# Mutating a minibinder against an MmcQ/YjbR family protein

The target was an MmcQ/YjbR family DNA-binding protein from Bacillota.

Target sequence: MLDAKSTWKGDIMTYEEVSDYCMAKTGAFVDTPFGPFPICYKVRNRIFLEWYPEGKLTLRCEPVLADYYRRSYPGVVIVGYHCPDRQKPYKNTVYLDRGLEERLIWDMIDISYEEAVKRLTKQDRNKLLDLERKELGL

Starting binder: PSEEEKKAGKETFEEIKAAGKKAGDTTILSYYLSALALFDSGAIPQEVFLALFAEIRKYDNEQNQ

Modelled complex:
Amino acid sequence: MLDAKSTWKGDIMTYEEVSDYCMAKTGAFVDTPFGPFPICYKVRNRIFLEWYPEGKLTLRCEPVLADYYRRSYPGVVIVGYHCPDRQKPYKNTVYLDRGLEERLIWDMIDISYEEAVKRLTKQDRNKLLDLERKELGL
Amino acid sequence: PSEEEKKAGKETFEEIKAAGKKAGDTTILSYYLSALALFDSGAIPQEVFLALFAEIRKYDNEQNQ
């Protein structure tokens, strides 16, 4: 018998679930540089997720894919909330309570982390690789 | 994406790269735009498009090593 917590379709992702997922990523840490909200998850000097109290996430995305998500899921994925105009092509905001499949939201978080890592210097990327080896016990 | 959809994504990316080389445009942006055009035209379904895009991102990341 499946319990309601572990297998419910349509469950709204919680802050704890999102936070745990972010913190499992190599080098991730939490910060609140702008006040109590948004809560920011960072790798080195790059934010890869902003959590807002309304249950929405602001995420990095390659601009062609970012446009695809916004067109495909109107009202659910919008241009980055409160971001400067020059950053809007690279940022999406996704609402956790508007019916988007969780698999796609986890993918968006993965993509955002990858985009943040992609923008690190070669030195910082190498430091992340070393840290990942340590976490794997290599 | 299924293993079949991932395979289709990989094969489609090889076709995109070959077409770009022939046309003289091998920019990463042109690859991303080609993938979206294939999806928008209906030539590939959503899961193949997502797998294709993941392949392009992997290639893009390798170029920044």

All structures and binding changes here were computed, not measured in the lab.

## Round 1: F39W

Given F39W, the variant was expected to fall far short of the starting design in binding. Binder Phe39 had rested against target Tyr68, but with tryptophan there the binder could not be placed reliably. The larger indole may not have fitted beside the tyrosine. The starting sequence remained the working design.

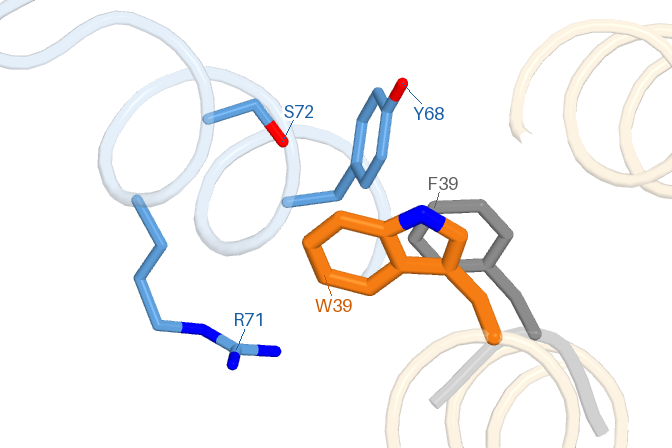
F39W near target Tyr68, Arg71 and Ser72, with the old side chain gray, the new one orange and target residues blue. Throughout, dashed lines are the polar contacts of just the one model drawn; the discussion ignores those that don't recur across predictions.

## Round 2: R57Y/N64K

The call for R57Y/N64K was that predicted binding went sharply down. Binder Arg57 had lain against target Ile111 and formed a salt bridge with Glu114, while binder Asn64 only grazed target Lys118 and Arg125. No dependable complex emerged. Losing the salt bridge or bringing a lysine near positive target residues could each have hurt, and the pair was dropped.

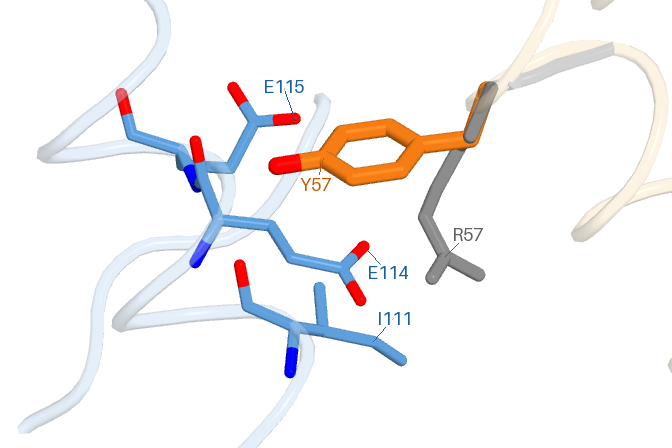
R57Y overlaid on the earlier design's pose, with target Ile111, Glu114 and Glu115.

## Round 3: Q46D/F53Y

In terms of predicted binding, Q46D/F53Y was a large step backward. Binder Gln46 had hydrogen-bonded to target Tyr68 and Tyr73, and binder Phe53 had covered target Glu62, Val64 and Leu65. The variant's placement was too uncertain to read contacts from, so this round alone could not divide the blame. Neither mutation was kept.

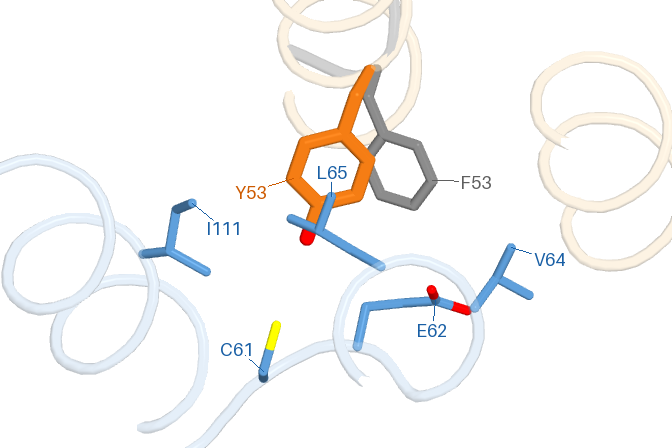
F53Y superimposed on the earlier pose, near target Glu62, Val64, Leu65 and Ile111.

## Round 4: Q46M

Binding after Q46M was predicted to be much weaker, and the mutation was discarded. Methionine is about as long as glutamine but lacks the amide suited to hydrogen bonding with target Tyr68 and Tyr73. No convincing bound arrangement was found, suggesting that this spot on the binder's third helix needed polar bonding as well as reach.

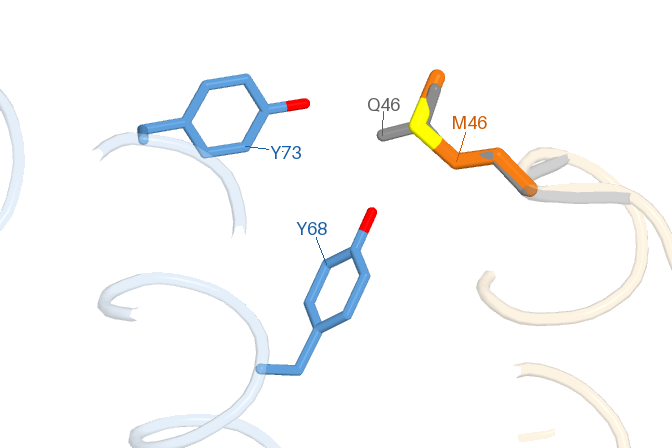
Q46M laid onto the earlier pose, beside target Tyr68 and Tyr73.

## Round 5: F53Y

Were F53Y adopted alone, the prediction was that the target would be held more weakly. Binder Tyr53 gained a hydrogen bond to target Glu62 and still met Leu65, but lost phenylalanine's contact with Val64. A hydroxyl was apparently a poor trade for nonpolar packing, so phenylalanine stayed. The loss was milder than in round 3, implying that Q46D had added to the damage there.

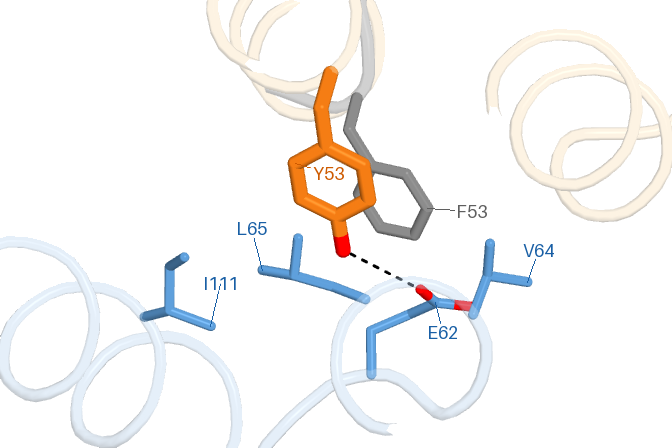
F53Y with target Glu62, Val64, Leu65 and Ile111.

## Round 6: R57N

With R57N, the variant was expected to bind far less well than the working design, and it was set aside. It gave no trustworthy complex. Short, neutral asparagine probably could replace neither arginine's reach to target Ile111 nor its charge pairing with Glu114. This also made the loss of binder Arg57 a plausible cause of the round 2 result.

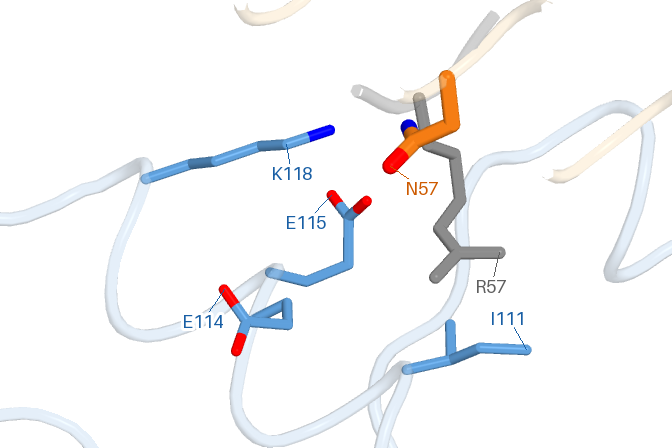
R57N with target Ile111, Glu114, Glu115 and Lys118.

## Round 7: Y32R

For Y32R, the computed verdict was that binding went up by a wide margin. Tyr32, on the binder's second helix, had leaned on target Glu62 and Val64. Arginine preserved both contacts and added a salt bridge to Glu62, which seemingly outweighed sitting near the positive charge of target Lys118. Y32R entered the working design.

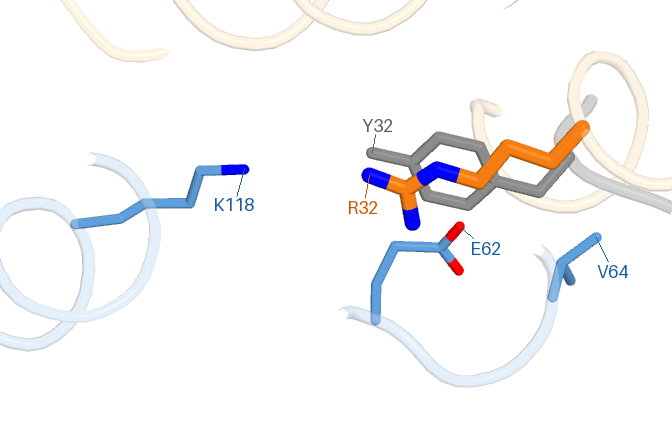
Y32R beside target Glu62, Val64 and Lys118.

## Round 8: E47R

As far as modelled binding went, E47R was a major setback from the new working design. Binder Glu47 had formed a salt bridge with target Arg103, and the mutation put two positive side chains together instead. Turning attraction into repulsion was the likely cause, and the glutamate was retained.

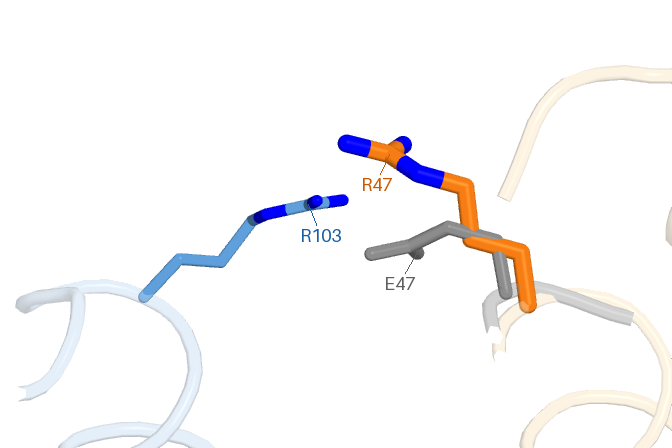
E47R next to target Arg103.

## Round 9: E5D

Predicted binding after E5D was about the same. Position 5 lay in the binder's first helix, where neither glutamate nor aspartate made a consistent contact with the target. Shortening the side chain presumably left the interface alone, and the mutation was not carried forward.

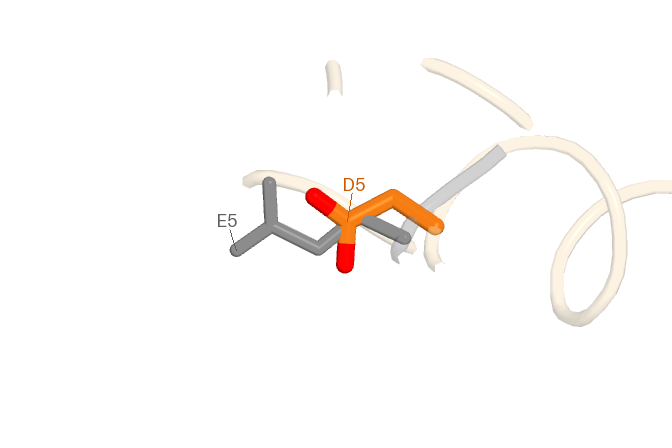
E5D, with no target residue close enough to be drawn.

## Round 10: L50F

If L50F were adopted, the binder was expected to hold the target more loosely. Leu50, on the binder's third helix, had touched target Tyr68, and phenylalanine reached Tyr69 and Leu104 as well. However, binder Phe53 lost its contact with target Glu62. The extra bulk may have disturbed neighboring packing even as it touched more of the target. Leucine stayed.

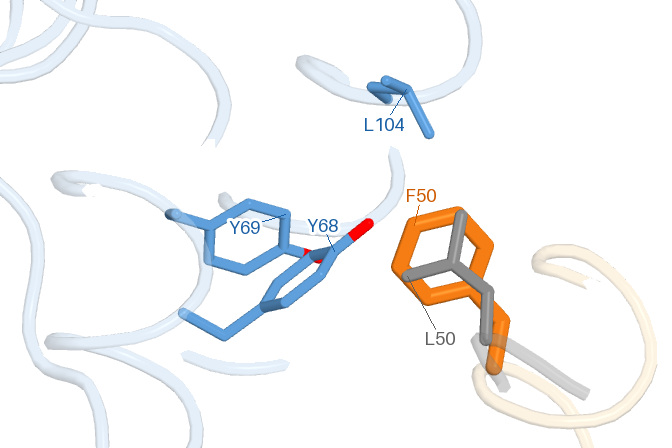
L50F among target Tyr68, Tyr69 and Leu104.

## Round 11: F39V

Given F39V, the variant was expected to surpass the working design in binding. Valine still sat against target Tyr68. Elsewhere, binder Leu50 picked up target Tyr69, while binder Leu33 eased away from target Val64. Together with the tryptophan result, this suggested that a compact nonpolar residue at position 39 let the helices settle better. F39V joined Y32R in the working design.

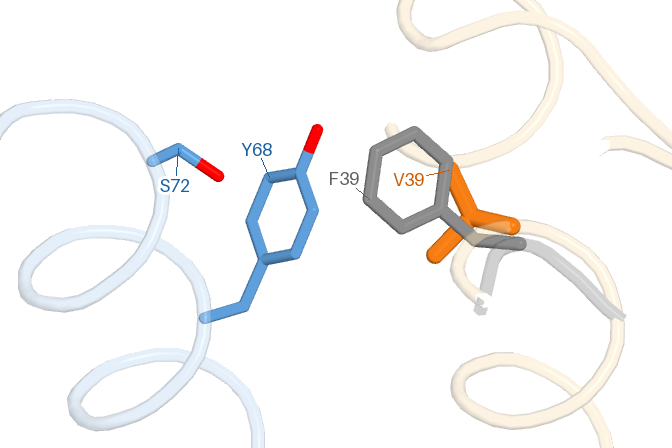
F39V beside target Tyr68 and Ser72.

## Round 12: R32Q/E47D

The call on R32Q/E47D was that predicted binding rose. Binder Gln32 kept the contact with target Val64, giving up both the salt bridge to Glu62 and the like-charge encounter with Lys118. Binder Asp47 still paired with target Arg103, without the close approach to negative target Glu101 that glutamate had made.

Meanwhile, binder Arg57 switched its salt bridge from target Glu114 to Glu62, and binder Leu50 drew back from target Tyr69. Relief of repulsion at either site might explain the gain, but neither mutation was tested alone. Both were carried forward with F39V.

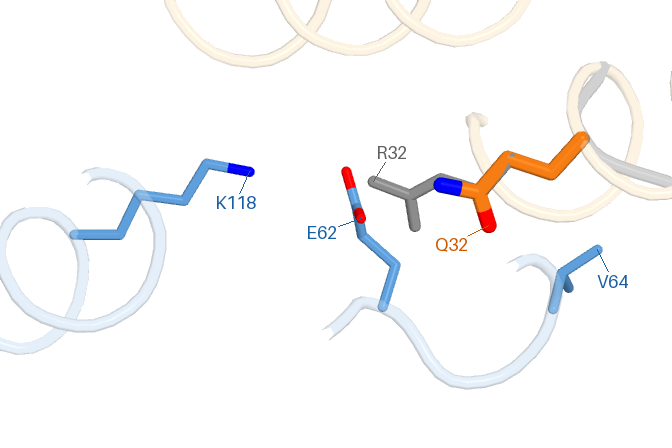
R32Q with target Glu62, Val64 and Lys118.

## Round 13: L33M

In terms of predicted binding, L33M was neither a clear gain nor a clear loss. Leu33, on the binder's second helix, only brushed target Val64, whereas methionine made fuller contact with it. That extra packing seemed to count for little, and the working design was unchanged.

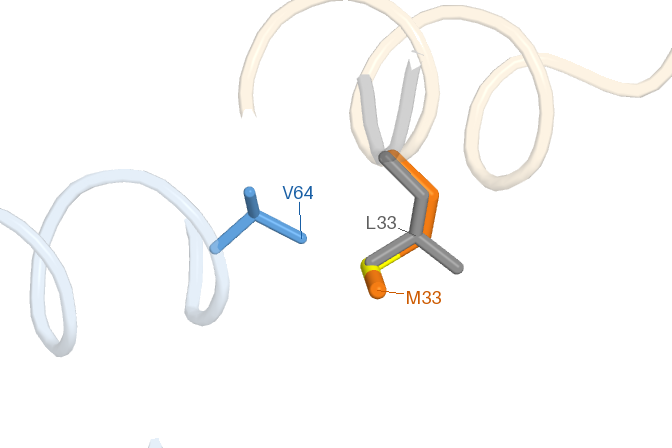
L33M near target Val64.

## Round 14: L50H/R57S

Binding after L50H/R57S was computed to be far weaker. Binder Leu50 had only skimmed target Leu65, Tyr69 and Leu104, while histidine settled against Tyr69 and hydrogen-bonded to it. Binder Ser57, however, made no lasting contact, forfeiting arginine's salt bridge with target Glu62 and its packing against Ile111. Round 6 made the missing arginine the likelier culprit, though histidine could not be cleared. Both mutations were rejected.

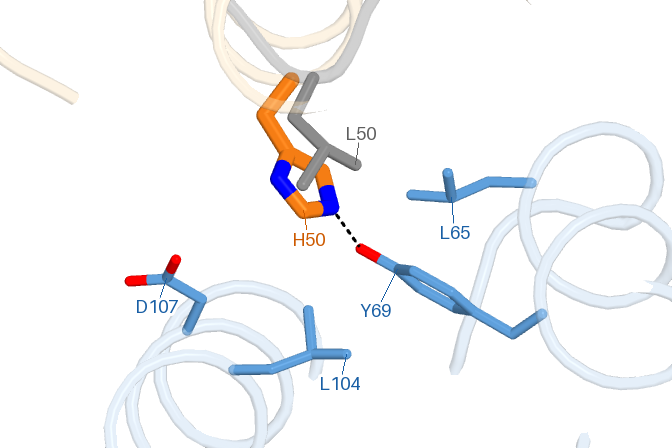
L50H with target Leu65, Tyr69, Leu104 and Asp107.

## Round 15: L36E/Q46E

Adopting L36E/Q46E was predicted to loosen the hold on the target greatly. Binder Leu36 had spanned target Val64 and Tyr68. Glutamate kept the valine contact and paired with target Arg71, but left the tyrosine and came near negative target Asp67. Binder Glu46 still hydrogen-bonded to target Tyr73 but merely rested against Tyr68.

The binder also shifted on the target, and its Asp47 lost the salt bridge to target Arg103. Added charge around target Tyr68 seemed poorly tolerated, although the two effects could not be separated. The pair was dropped.

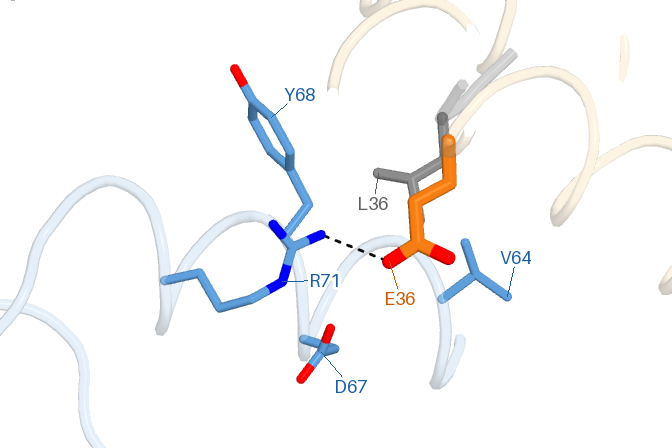
L36E among target Val64, Asp67, Tyr68 and Arg71.

## Round 16: F53L/D60E

With F53L/D60E, the variant was expected to roughly equal the working design in binding. Binder Leu53 held on to target Leu65 but not Glu62 or Val64, and binder Glu60 maintained aspartate's salt bridge with target Lys118. Binder Gln46 gained packing against target Tyr68, while binder Phe49 lost target Leu65. The contacts did not readily explain why thinner packing cost so little. The working design stayed as it was.

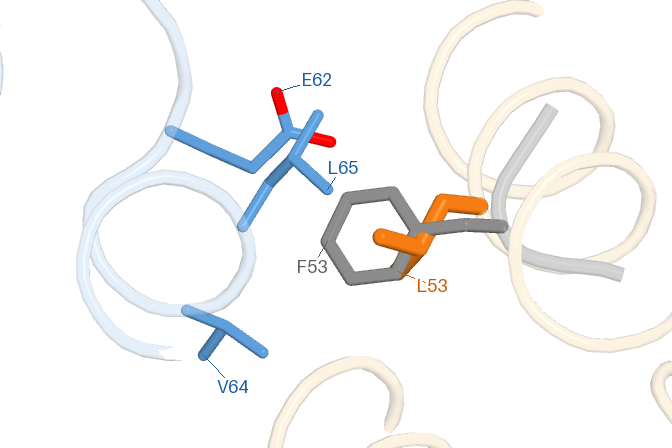
F53L beside target Glu62, Val64 and Leu65.

## Round 17: F49L/F53M

For F49L/F53M, the forecast was that binding went down. Both binder phenylalanines had contacted target Leu65, and neither replacement did: Leu49 retained only target Tyr68, and Met53 only target Glu62. New packing by binder Leu33 on target Val64 and binder Gln46 on target Tyr68 apparently did not compensate. Uncovering target Leu65, which still had a partner in round 16, may have made the difference. Both rings were kept.

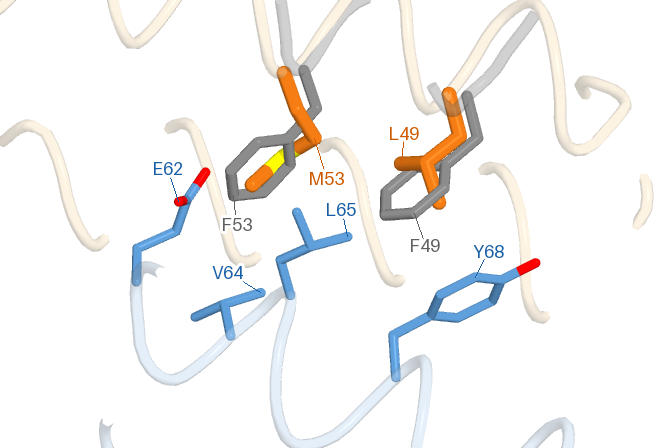
F49L and F53M with target Glu62, Val64, Leu65 and Tyr68.

## Round 18: Q46E/F49P

For modelled binding, Q46E/F49P was a long step backward, and it was not adopted. Binder Glu46 lost glutamine's hydrogen bonds to target Tyr68 and Tyr73 and hardly reached Tyr68. Binder Pro49 touched target Tyr68 but no longer Leu65.

The salt bridges from binder Asp47 and Arg57 also disappeared, as did the contact between binder Phe53 and target Glu62, despite fresh packing at binder positions 32, 33 and 50. Proline may have distorted the third helix, though every other replacement of binder Gln46 had also come with a large predicted loss.

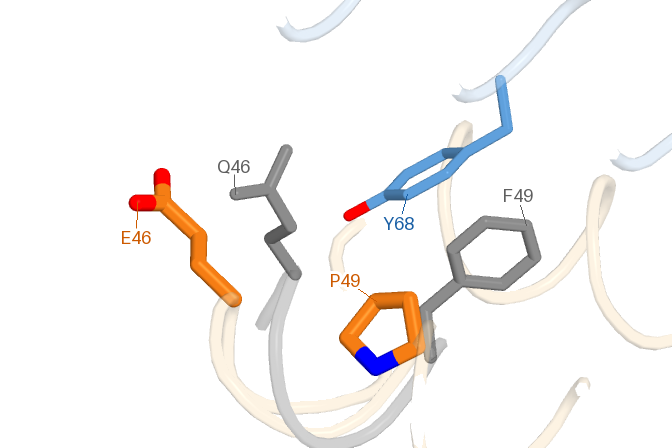
Q46E and F49P near target Tyr68, with the old binder laid onto the new pose.

## Round 19: Q32E

Binding after Q32E was predicted to be weaker. Binder Glu32 still met target Val64 but placed a negative charge beside target Glu62. Binder Arg57 now touched that target glutamate without forming a salt bridge and lost target Ile111, although binder Leu50 regained target Tyr69. Repulsion probably upset the local charge pairing, so glutamine stayed.

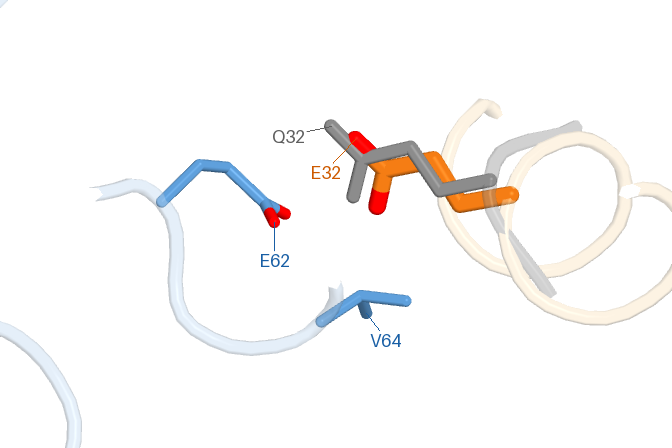
Q32E next to target Glu62 and Val64.

## The final design

The best design overall came from round 12 and carried Y32Q/F39V/E47D relative to the start. It was predicted to bind far better than the starting binder, and its interface was modelled with confidence.

Final binder: PSEEEKKAGKETFEEIKAAGKKAGDTTILSYQLSALALVDSGAIPQDVFLALFAEIRKYDNEQNQ

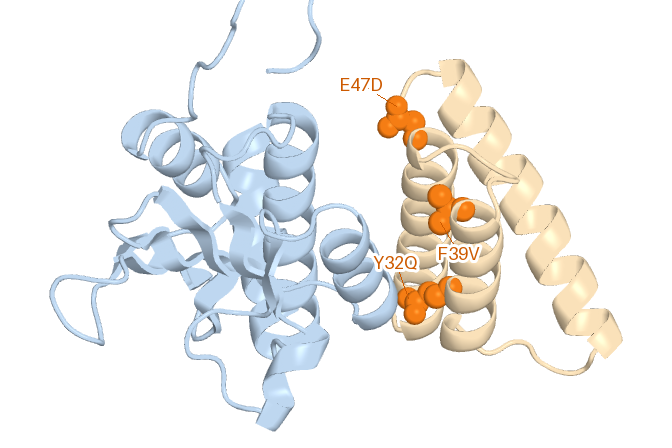
The whole final complex, with the target pale blue, the binder pale orange and side chains that differ from the start as orange spheres.

## What this target wants from a binder

The predictions favored a nonpolar core from the binder's second and third helices, laid over target Val64, Leu65 and Tyr68. Binder Leu36, Val39, Phe49 and Phe53 supplied it. Position 39 did best with a compact side chain, and leucine was tolerated at 53 when accompanied by D60E with Phe49 intact. Beside this core, binder Gln46 hydrogen-bonded to target Tyr68 and Tyr73, and every variant lacking it fared much worse, though only methionine was tried alone.

Around the core, the predictions favored complementary charges: arginine at binder position 57, reaching target Ile111 and a nearby glutamate, and an acid at binder position 47 facing target Arg103. Binder Asp40 and Asp60 paired with target Arg71 and Lys118 respectively, but removing those charges was never tested. At binder position 32, between target Glu62 and Lys118, arginine beat tyrosine, and neutral glutamine combined with Asp47 did better still.

The predictions argued against extra bulk at binder positions 39 and 50, a hydroxyl at 53, negative charge at 32, positive charge at 47 and loss of arginine at 57. On the less direct evidence of paired mutations, they also disfavored acids at 36 and 46, proline at 49 and giving up both phenylalanines over target Leu65.